Researcher: The target is a pentapeptide repeat-containing protein from Cyanophyceae.

Target sequence: MTGVEGLWPHNLSPNRLAVLERKLVLWLQKQPLPADIHEMALHYKTHEDLQLLTQKAASQGCHFSDLQTKVQAIISAKTDNFLELTEIAGLNPLEDFAEARLLGANLRGLILSGAKLTNAYLRGADLSDIDLTNADLKNINLGGADLSGALLSDADLSGADLHRVSLALANLSGSNLTNANLEDANLSNCNLSNANLSGACLKNADLYQAGLALTNLTGVDFTGANVKEARLWHDAGISENVKADLIKRGAIFDEKIEKIKRD

Starting minibinder sequence: EKSFEELFEESLDEEDEEDEDFEQDYEDFLELLKSASEESDDFKLSPELEKEAREFVKFLVKQEKKGNPTRFYYEKFIKKIRKKRK

This is the structural model for those sequences.
Amino acid sequence: MTGVEGLWPHNLSPNRLAVLERKLVLWLQKQPLPADIHEMALHYKTHEDLQLLTQKAASQGCHFSDLQTKVQAIISAKTDNFLELTEIAGLNPLEDFAEARLLGANLRGLILSGAKLTNAYLRGADLSDIDLTNADLKNINLGGADLSGALLSDADLSGADLHRVSLALANLSGSNLTNANLEDANLSNCNLSNANLSGACLKNADLYQAGLALTNLTGVDFTGANVKEARLWHDAGISENVKADLIKRGAIFDEKIEKIKRD
Amino acid sequence: EKSFEELFEESLDEEDEEDEDFEQDYEDFLELLKSASEESDDFKLSPELEKEAREFVKFLVKQEKKGNPTRFYYEKFIKKIRKKRK
Repeated sequence: MTGVEGLWPHNLSPNRLAVLERKLVLWLQKQPLPADIHEMALHYKTHEDLQLLTQKAASQGCHFSDLQTKVQAIISAKTDNFLELTEIAGLNPLEDFAEARLLGANLRGLILSGAKLTNAYLRGADLSDIDLTNADLKNINLGGADLSGALLSDADLSGADLHRVSLALANLSGSNLTNANLEDANLSNCNLSNANLSGACLKNADLYQAGLALTNLTGVDFTGANVKEARLWHDAGISENVKADLIKRGAIFDEKIEKIKRD
Repeated sequence: EKSFEELFEESLDEEDEEDEDFEQDYEDFLELLKSASEESDDFKLSPELEKEAREFVKFLVKQEKKGNPTRFYYEKFIKKIRKKRK
């Protein structure tokens, strides 16, 4: 058996496909194969890359029969729950999905605190109400994903692609969002206290009633953002001109409240 | 609340914005559609269905930019495409 399409059927859920693809890649990394093939397994980005990887492994004498028991177990599982499928695959959900393709995966409500998802591809995924507290999410691609209500406190989202993401009601306190792309993101009612947003793009983002106390806003692009009732206090990195503009657009700076109290 | 069909029809009359991510969004949609299909590895849409799929992806992007959840529209459209391919 050779090639990805020959290893499992079509018509698999995104969760099963993600777990199967990841199992294959990690299994191949343990096979006695040339270093260039192992390098391909570390850096695959597309379905076509994975197909080429398996063809090259087969040409080197790799036999996929040892993998087949796990493949059948994942295909025939009576569950679509990502954690249960990962257990069936013999994978560690906190360690084994960095750089993984999780396109359209359903991860709603899962507890994945501290997970390593660096460079993972999660466009269109459902991560609503997920616990990713303290997770390593550097350079993650979450474009268009649903992260509403997610727990992301102290997560590292530096360089993340969060374009058009929903983060409504999410807890991002203490998170690192340096250089993140949040263009068109829904951040309404989220908690960004103590976050580092330096260099982030917030063009056309919805920050309605967002909490931005003690945030680093150095170099942030607020063009077109909805800042109505966003709450800012002791933030770093905004000029008086930017502050005046945000106030005109309805942002609330608690410094005015603090001065009133001292009187 | 407006149905998927009403919202999709309305989106066809809206002015399209340039979106640098559109081709990536479309390729991702094709990958998900292929994973939902029982057909061969060389999955392709007819030109008529490709046009419709591209309009659907534009619709999804417009809804995401408005802050609207899009998860439910996806499955409805996949069912529509499956009917037309049979």

Modeller: All structures and effects on binding described here are computed predictions, not laboratory measurements.

Researcher: Would E31N in the binder disrupt binding to the target?

Modeller: Yes, predicted binding is severely disrupted. In the binder's second helix, E31 forms a salt bridge with target R101 and rests against L103, though it also lies near the target's acidic E21. The mutant has no reliable bound structure, perhaps because asparagine is shorter and lacks the charge to pair with arginine. The starting design remains the current lead.

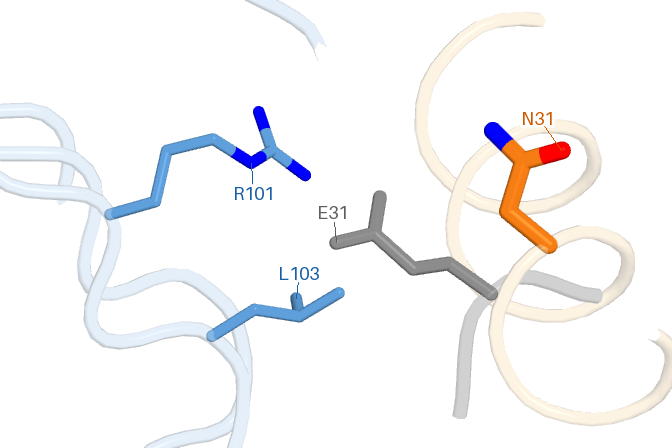
E31N is overlaid on the earlier pose near target R101 and L103, with the old side chain gray, the new one orange and target residues blue. Each close-up shows one of several predicted models, with close polar atoms joined by dashes; a bond that most other predictions lack is treated as absent in the text.

Researcher: Does D41Y tend to improve or spoil binding?

Modeller: It seems to do neither in the predictions, so it is not kept. Binder D41, in a loop, hydrogen bonds to target H10 but sits near the like charge of target E5. Tyrosine removes that charge and only grazes H10, while binder E31 gains a hydrogen bond to the backbone of target H47. These effects may cancel.

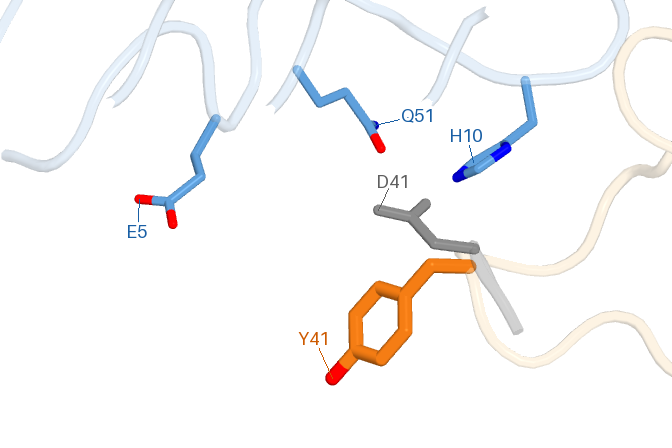
D41Y is shown with target E5, H10 and Q51.

Researcher: Is the D41K mutant going to bind the target worse?

Modeller: No, it is predicted to bind about equally, and D41 stays. Lysine makes no lasting contact with the target, which suggests that the hydrogen bond to target H10 is dispensable.

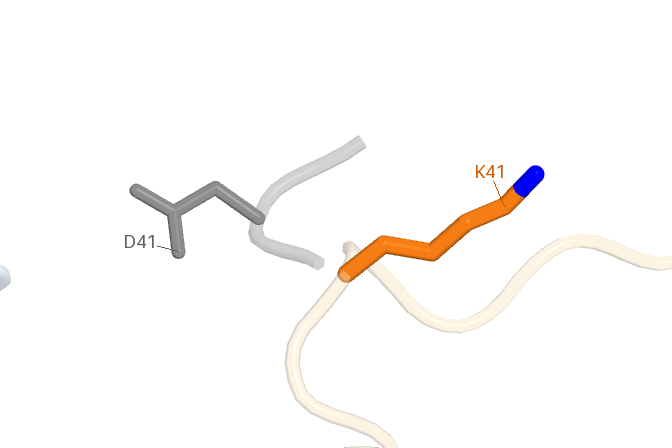
D41K is shown with the old binder overlaid on the new pose and no target residue close enough to draw.

Researcher: Would you expect K65H to help this binder engage the target?

Modeller: No, it is expected to hinder engagement greatly, so the current lead stands. K65, in the binder's third helix, lies against target R164 and D184. With histidine, the binder cannot be placed with confidence. A shorter, stiffer, mostly neutral side chain may replace lysine poorly in this design.

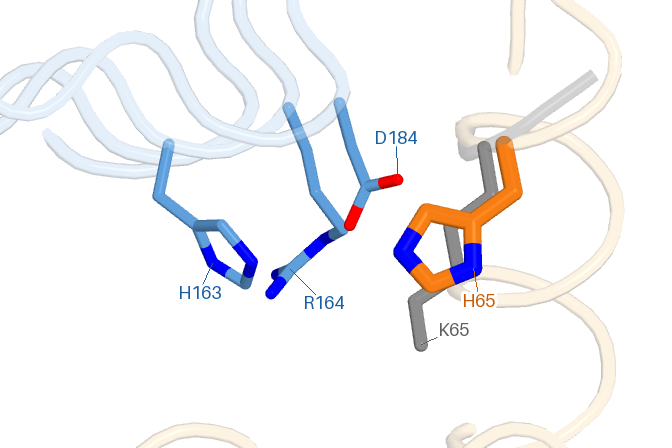
K65H is overlaid on the earlier pose beside target H163, R164 and D184.

Researcher: Do D21E and D28P together disrupt the binder's association with the target?

Modeller: Yes, modelled association is badly disrupted, and neither is kept. Both aspartates sit in the second helix and form salt bridges with target R123. Binder D28 also touches target L103 and Y121, hydrogen bonding to the latter. No dependable complex emerges. Proline could distort the helix as well as remove those bonds, but the two changes cannot be judged separately.

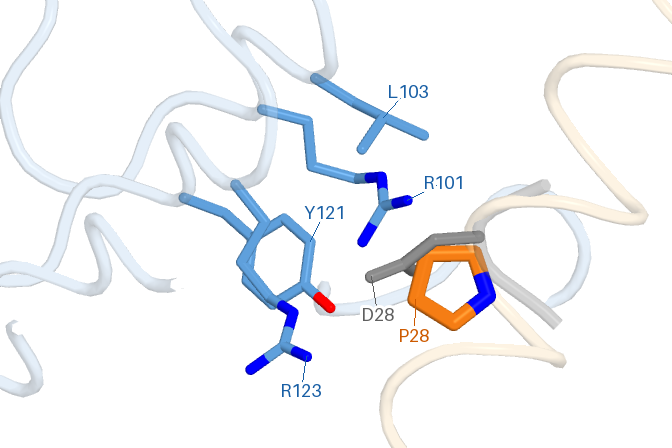
D28P is overlaid on the earlier pose among target R101, L103, Y121 and R123.

Researcher: Does E38T make the binder less effective?

Modeller: No, it is predicted to be about as effective, and E38 stays. Glutamate and threonine both rest against target N11 from this loop position, so that contact apparently needs no negative charge.

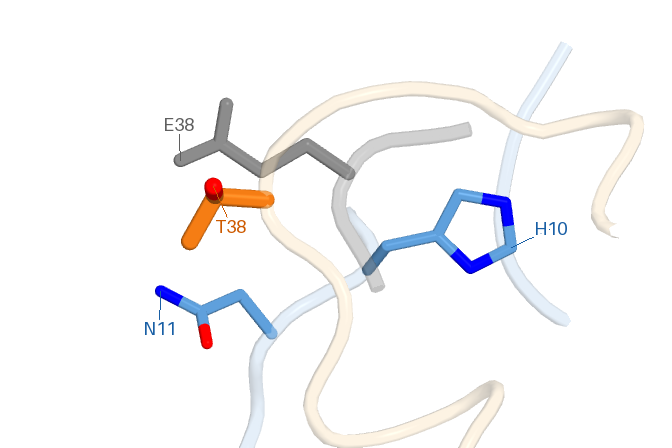
E38T is shown with target H10 and N11.

Researcher: Would D28S with K65Y disrupt binding?

Modeller: Yes, computed binding falls sharply, and the current lead is unchanged. Serine cannot form binder D28's salt bridge with target R123, and tyrosine puts a bulky ring where lysine meets target R164 and D184. Either or both could be responsible, and there is no trustworthy pose to inspect.

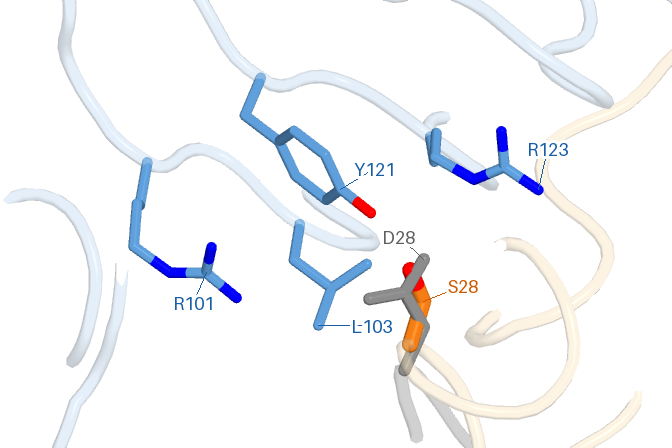
D28S is overlaid on the earlier pose near target R101, L103, Y121 and R123.

Researcher: Does E39H tend to improve or spoil binding?

Modeller: It spoils predicted binding by a wide margin and is dropped. Binder E39, in a loop, makes a backbone hydrogen bond to target H10, whereas the mutant's placement is uncertain. Histidine has the same backbone, so this contact does not explain the loss.

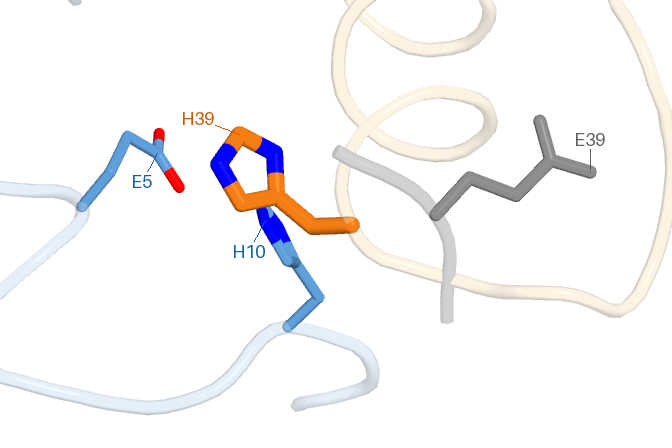
E39H is overlaid on the earlier pose near target E5 and H10.

Researcher: Is the Y74R mutant going to bind worse?

Modeller: No, it is predicted to bind better and becomes the current lead. Y74, in the binder's fourth helix, has no persistent target contact, and arginine just brushes target G124. Its long, polar side chain may suit the exposed backbone there, but so light a touch is a thin explanation.

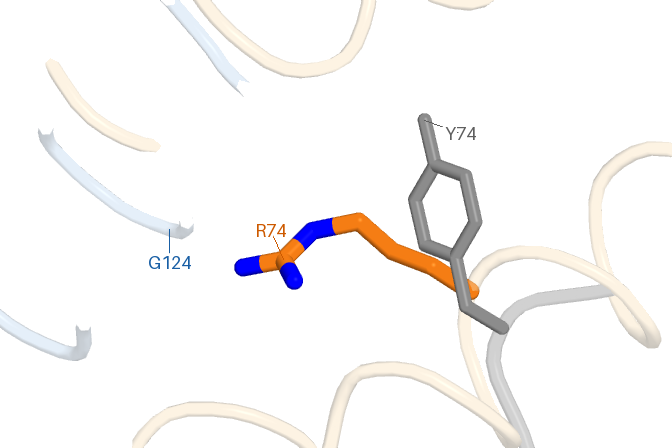
Y74R is shown with target G124.

Researcher: Would you expect F72E to help the binder engage?

Modeller: Yes, it is expected to help, and it joins Y74R in the current lead. Neither side chain at this fourth-helix position steadily touches the target. Elsewhere, binder L32 now meets target P14, and binder R71 settles against target N106 and D126. The benefit may be indirect, through a shift in how the helices sit.

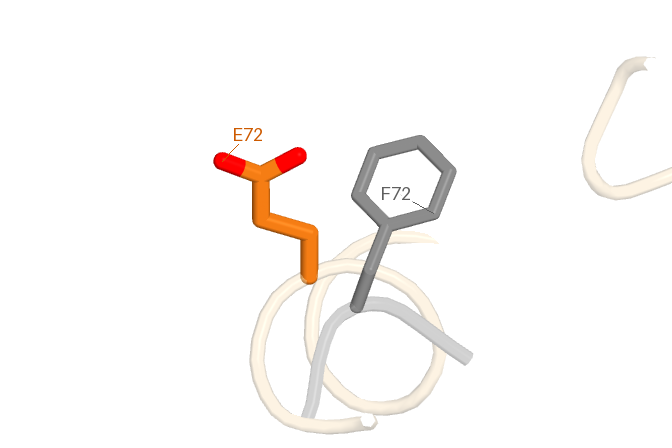
F72E is shown with no target residue near enough to draw.

Researcher: Does R71Y disrupt association with the target?

Modeller: No, modelled association is promoted, and the change is carried forward. Arginine's salt bridge with target D126 goes, but tyrosine lies across target A105, N106, A125 and D126 and hydrogen bonds to the backbone of G104. A flat ring with a hydroxyl seems to fit these loops better. Binder G67 also gains a backbone hydrogen bond to target N186, while binder R74 loses one to target G124.

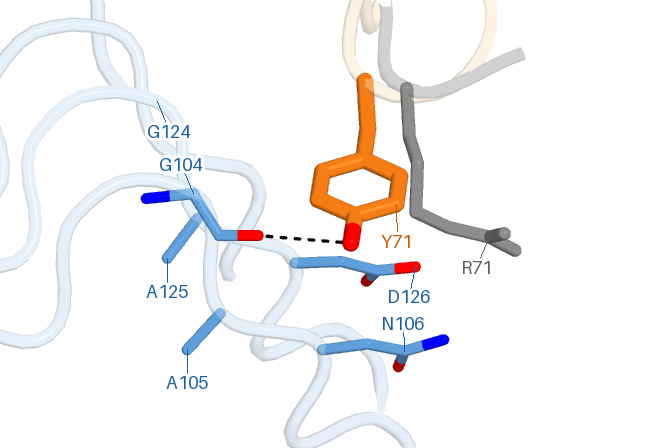
R71Y is shown with target G104, A105, N106, G124, A125 and D126.

Researcher: Does K65Y alone make the current lead less effective at binding?

Modeller: Yes, far less effective in the predictions, so it is set aside. Lysine lies against target R164 and D184, while the mutant finds no convincing bound arrangement. Tyrosine may be too large for this spot, and it could have contributed to the earlier loss alongside D28S.

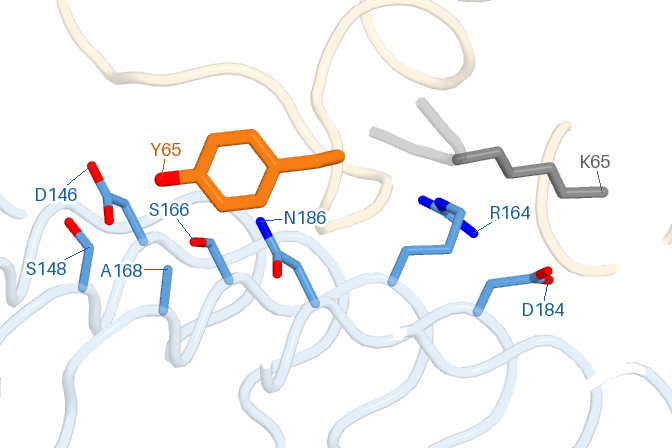
K65Y is overlaid on the earlier pose near target residues including R164, S166, D184 and N186.

Researcher: Would D28L disrupt binding?

Modeller: Yes, predicted binding is much weaker, and D28 stays. Leucine branches like aspartate but can neither hydrogen bond to target Y121 nor pair with target R123. Lost polarity is a plausible cause, although the mutant's own contacts are too uncertain to read.

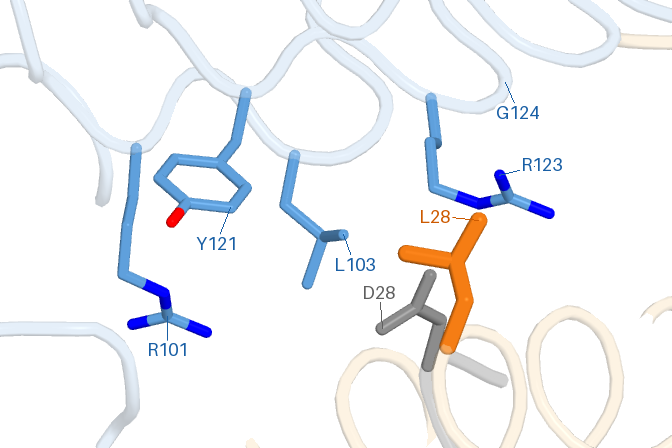
D28L is shown with target R101, L103, Y121, R123 and G124.

Researcher: Does D28M tend to improve or spoil binding?

Modeller: It spoils computed binding severely and is not kept. Methionine is more flexible than leucine, yet it too gives no reliable complex. That suggests a hydrophobic side chain beside target L103 cannot replace aspartate's polar contacts with target Y121 and R123.

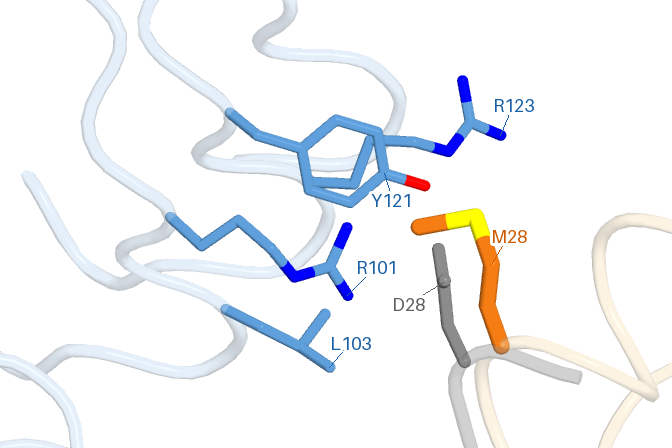
D28M is overlaid on the earlier pose beside target R101, L103, Y121 and R123.

Researcher: Is the mutant with S35A and K65H going to bind worse?

Modeller: No, it is predicted to bind better, and both changes enter the current lead. In the second helix, A35 keeps serine's backbone hydrogen bond with target N11, adds one with target L12 and nestles against target L17, a natural partner for a methyl group. Binder H65 touches target R164 and D184, as lysine does. Binder E31 and L32 gain contacts with target T46 and G104, respectively, while the salt bridges from binder D28 to target R123 and binder E31 to target R101 disappear.

K65H alone fares badly in the starting design, so its effect appears to depend on context. S35A, the fourth-helix changes or both might accommodate it, and neither new change can be given sole credit.

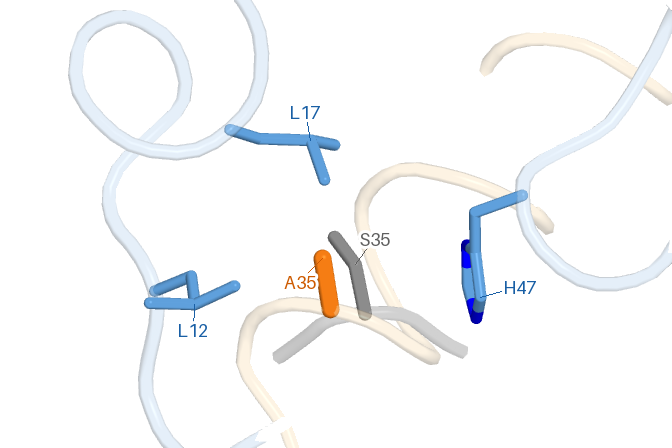
S35A is shown with target L12, L17 and H47.

Researcher: Would you expect D25Q to help engagement?

Modeller: No, it is expected to hinder engagement, so D25 stays. From the second helix, this aspartate forms salt bridges with target R123 and R164. Glutamine touches and hydrogen bonds to R123 only. Binder E64 gains a salt bridge with that arginine, but apparently this does not make up for the missing charge between the two.

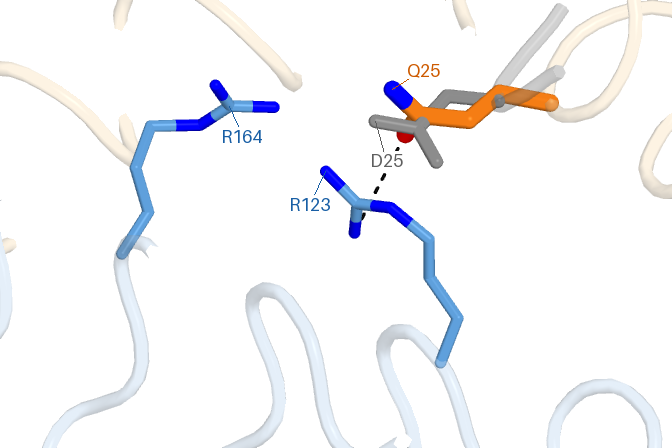
D25Q is shown with target R123 and R164.

Researcher: Does R82N make the binder less effective?

Modeller: No, predicted binding is about the same, and the current lead stands. R82, in the binder's fourth helix, hydrogen bonds to target N11, while the shorter asparagine holds no contact. That bond seems to add little.

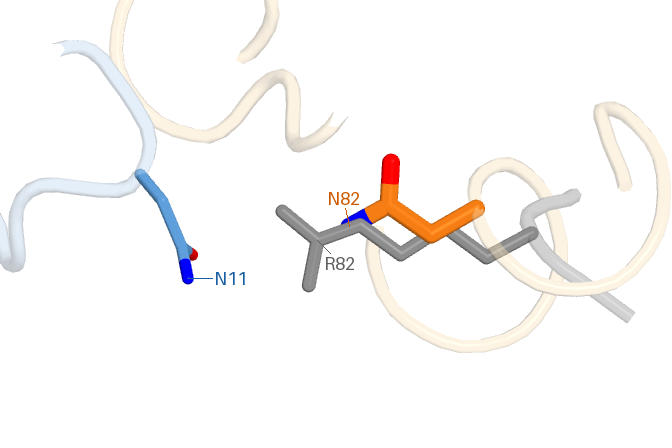
R82N is shown with target N11.

Researcher: Which design is best overall?

Modeller: The one carrying S35A, K65H, R71Y, F72E and Y74R. Its predicted binding is far better than the starting design's, and its interface is modelled with confidence.

Its sequence: EKSFEELFEESLDEEDEEDEDFEQDYEDFLELLKAASEESDDFKLSPELEKEAREFVKFLVKQEHKGNPTYEYREKFIKKIRKKRK

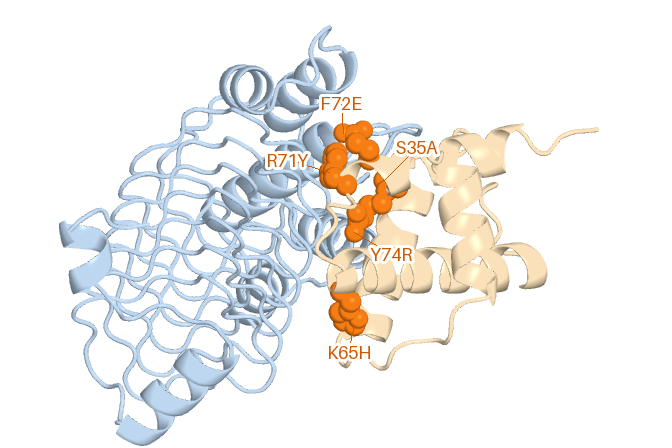
The whole complex is shown with the target pale blue, the binder pale orange and side chains that differ from the start as orange spheres.

Researcher: What does this target want from a binder?

Modeller: The predictions favor an acidic second helix facing the target's arginines, with aspartate at binder position 25 between target R123 and R164, and aspartate at 28 hydrogen bonding to target Y121. Glutamate is preferred to asparagine at 31, although its salt bridge is absent from the best design. Binder D19, D21 and E64 add further charge pairs, none tested alone.

They also favor tyrosine at binder position 71, against the target loops around A105 and A125, with glutamate at 72 and arginine at 74 helping for less clear reasons. Alanine at 35, beside target L17, and histidine at 65 are supported only as a pair, with those fourth-helix changes present.

Binder positions 38, 41 and 82 tolerate the changes tried. The predictions argue against leucine or methionine at 28, neutral amides at 25 or 31, histidine at 39, and tyrosine at 65.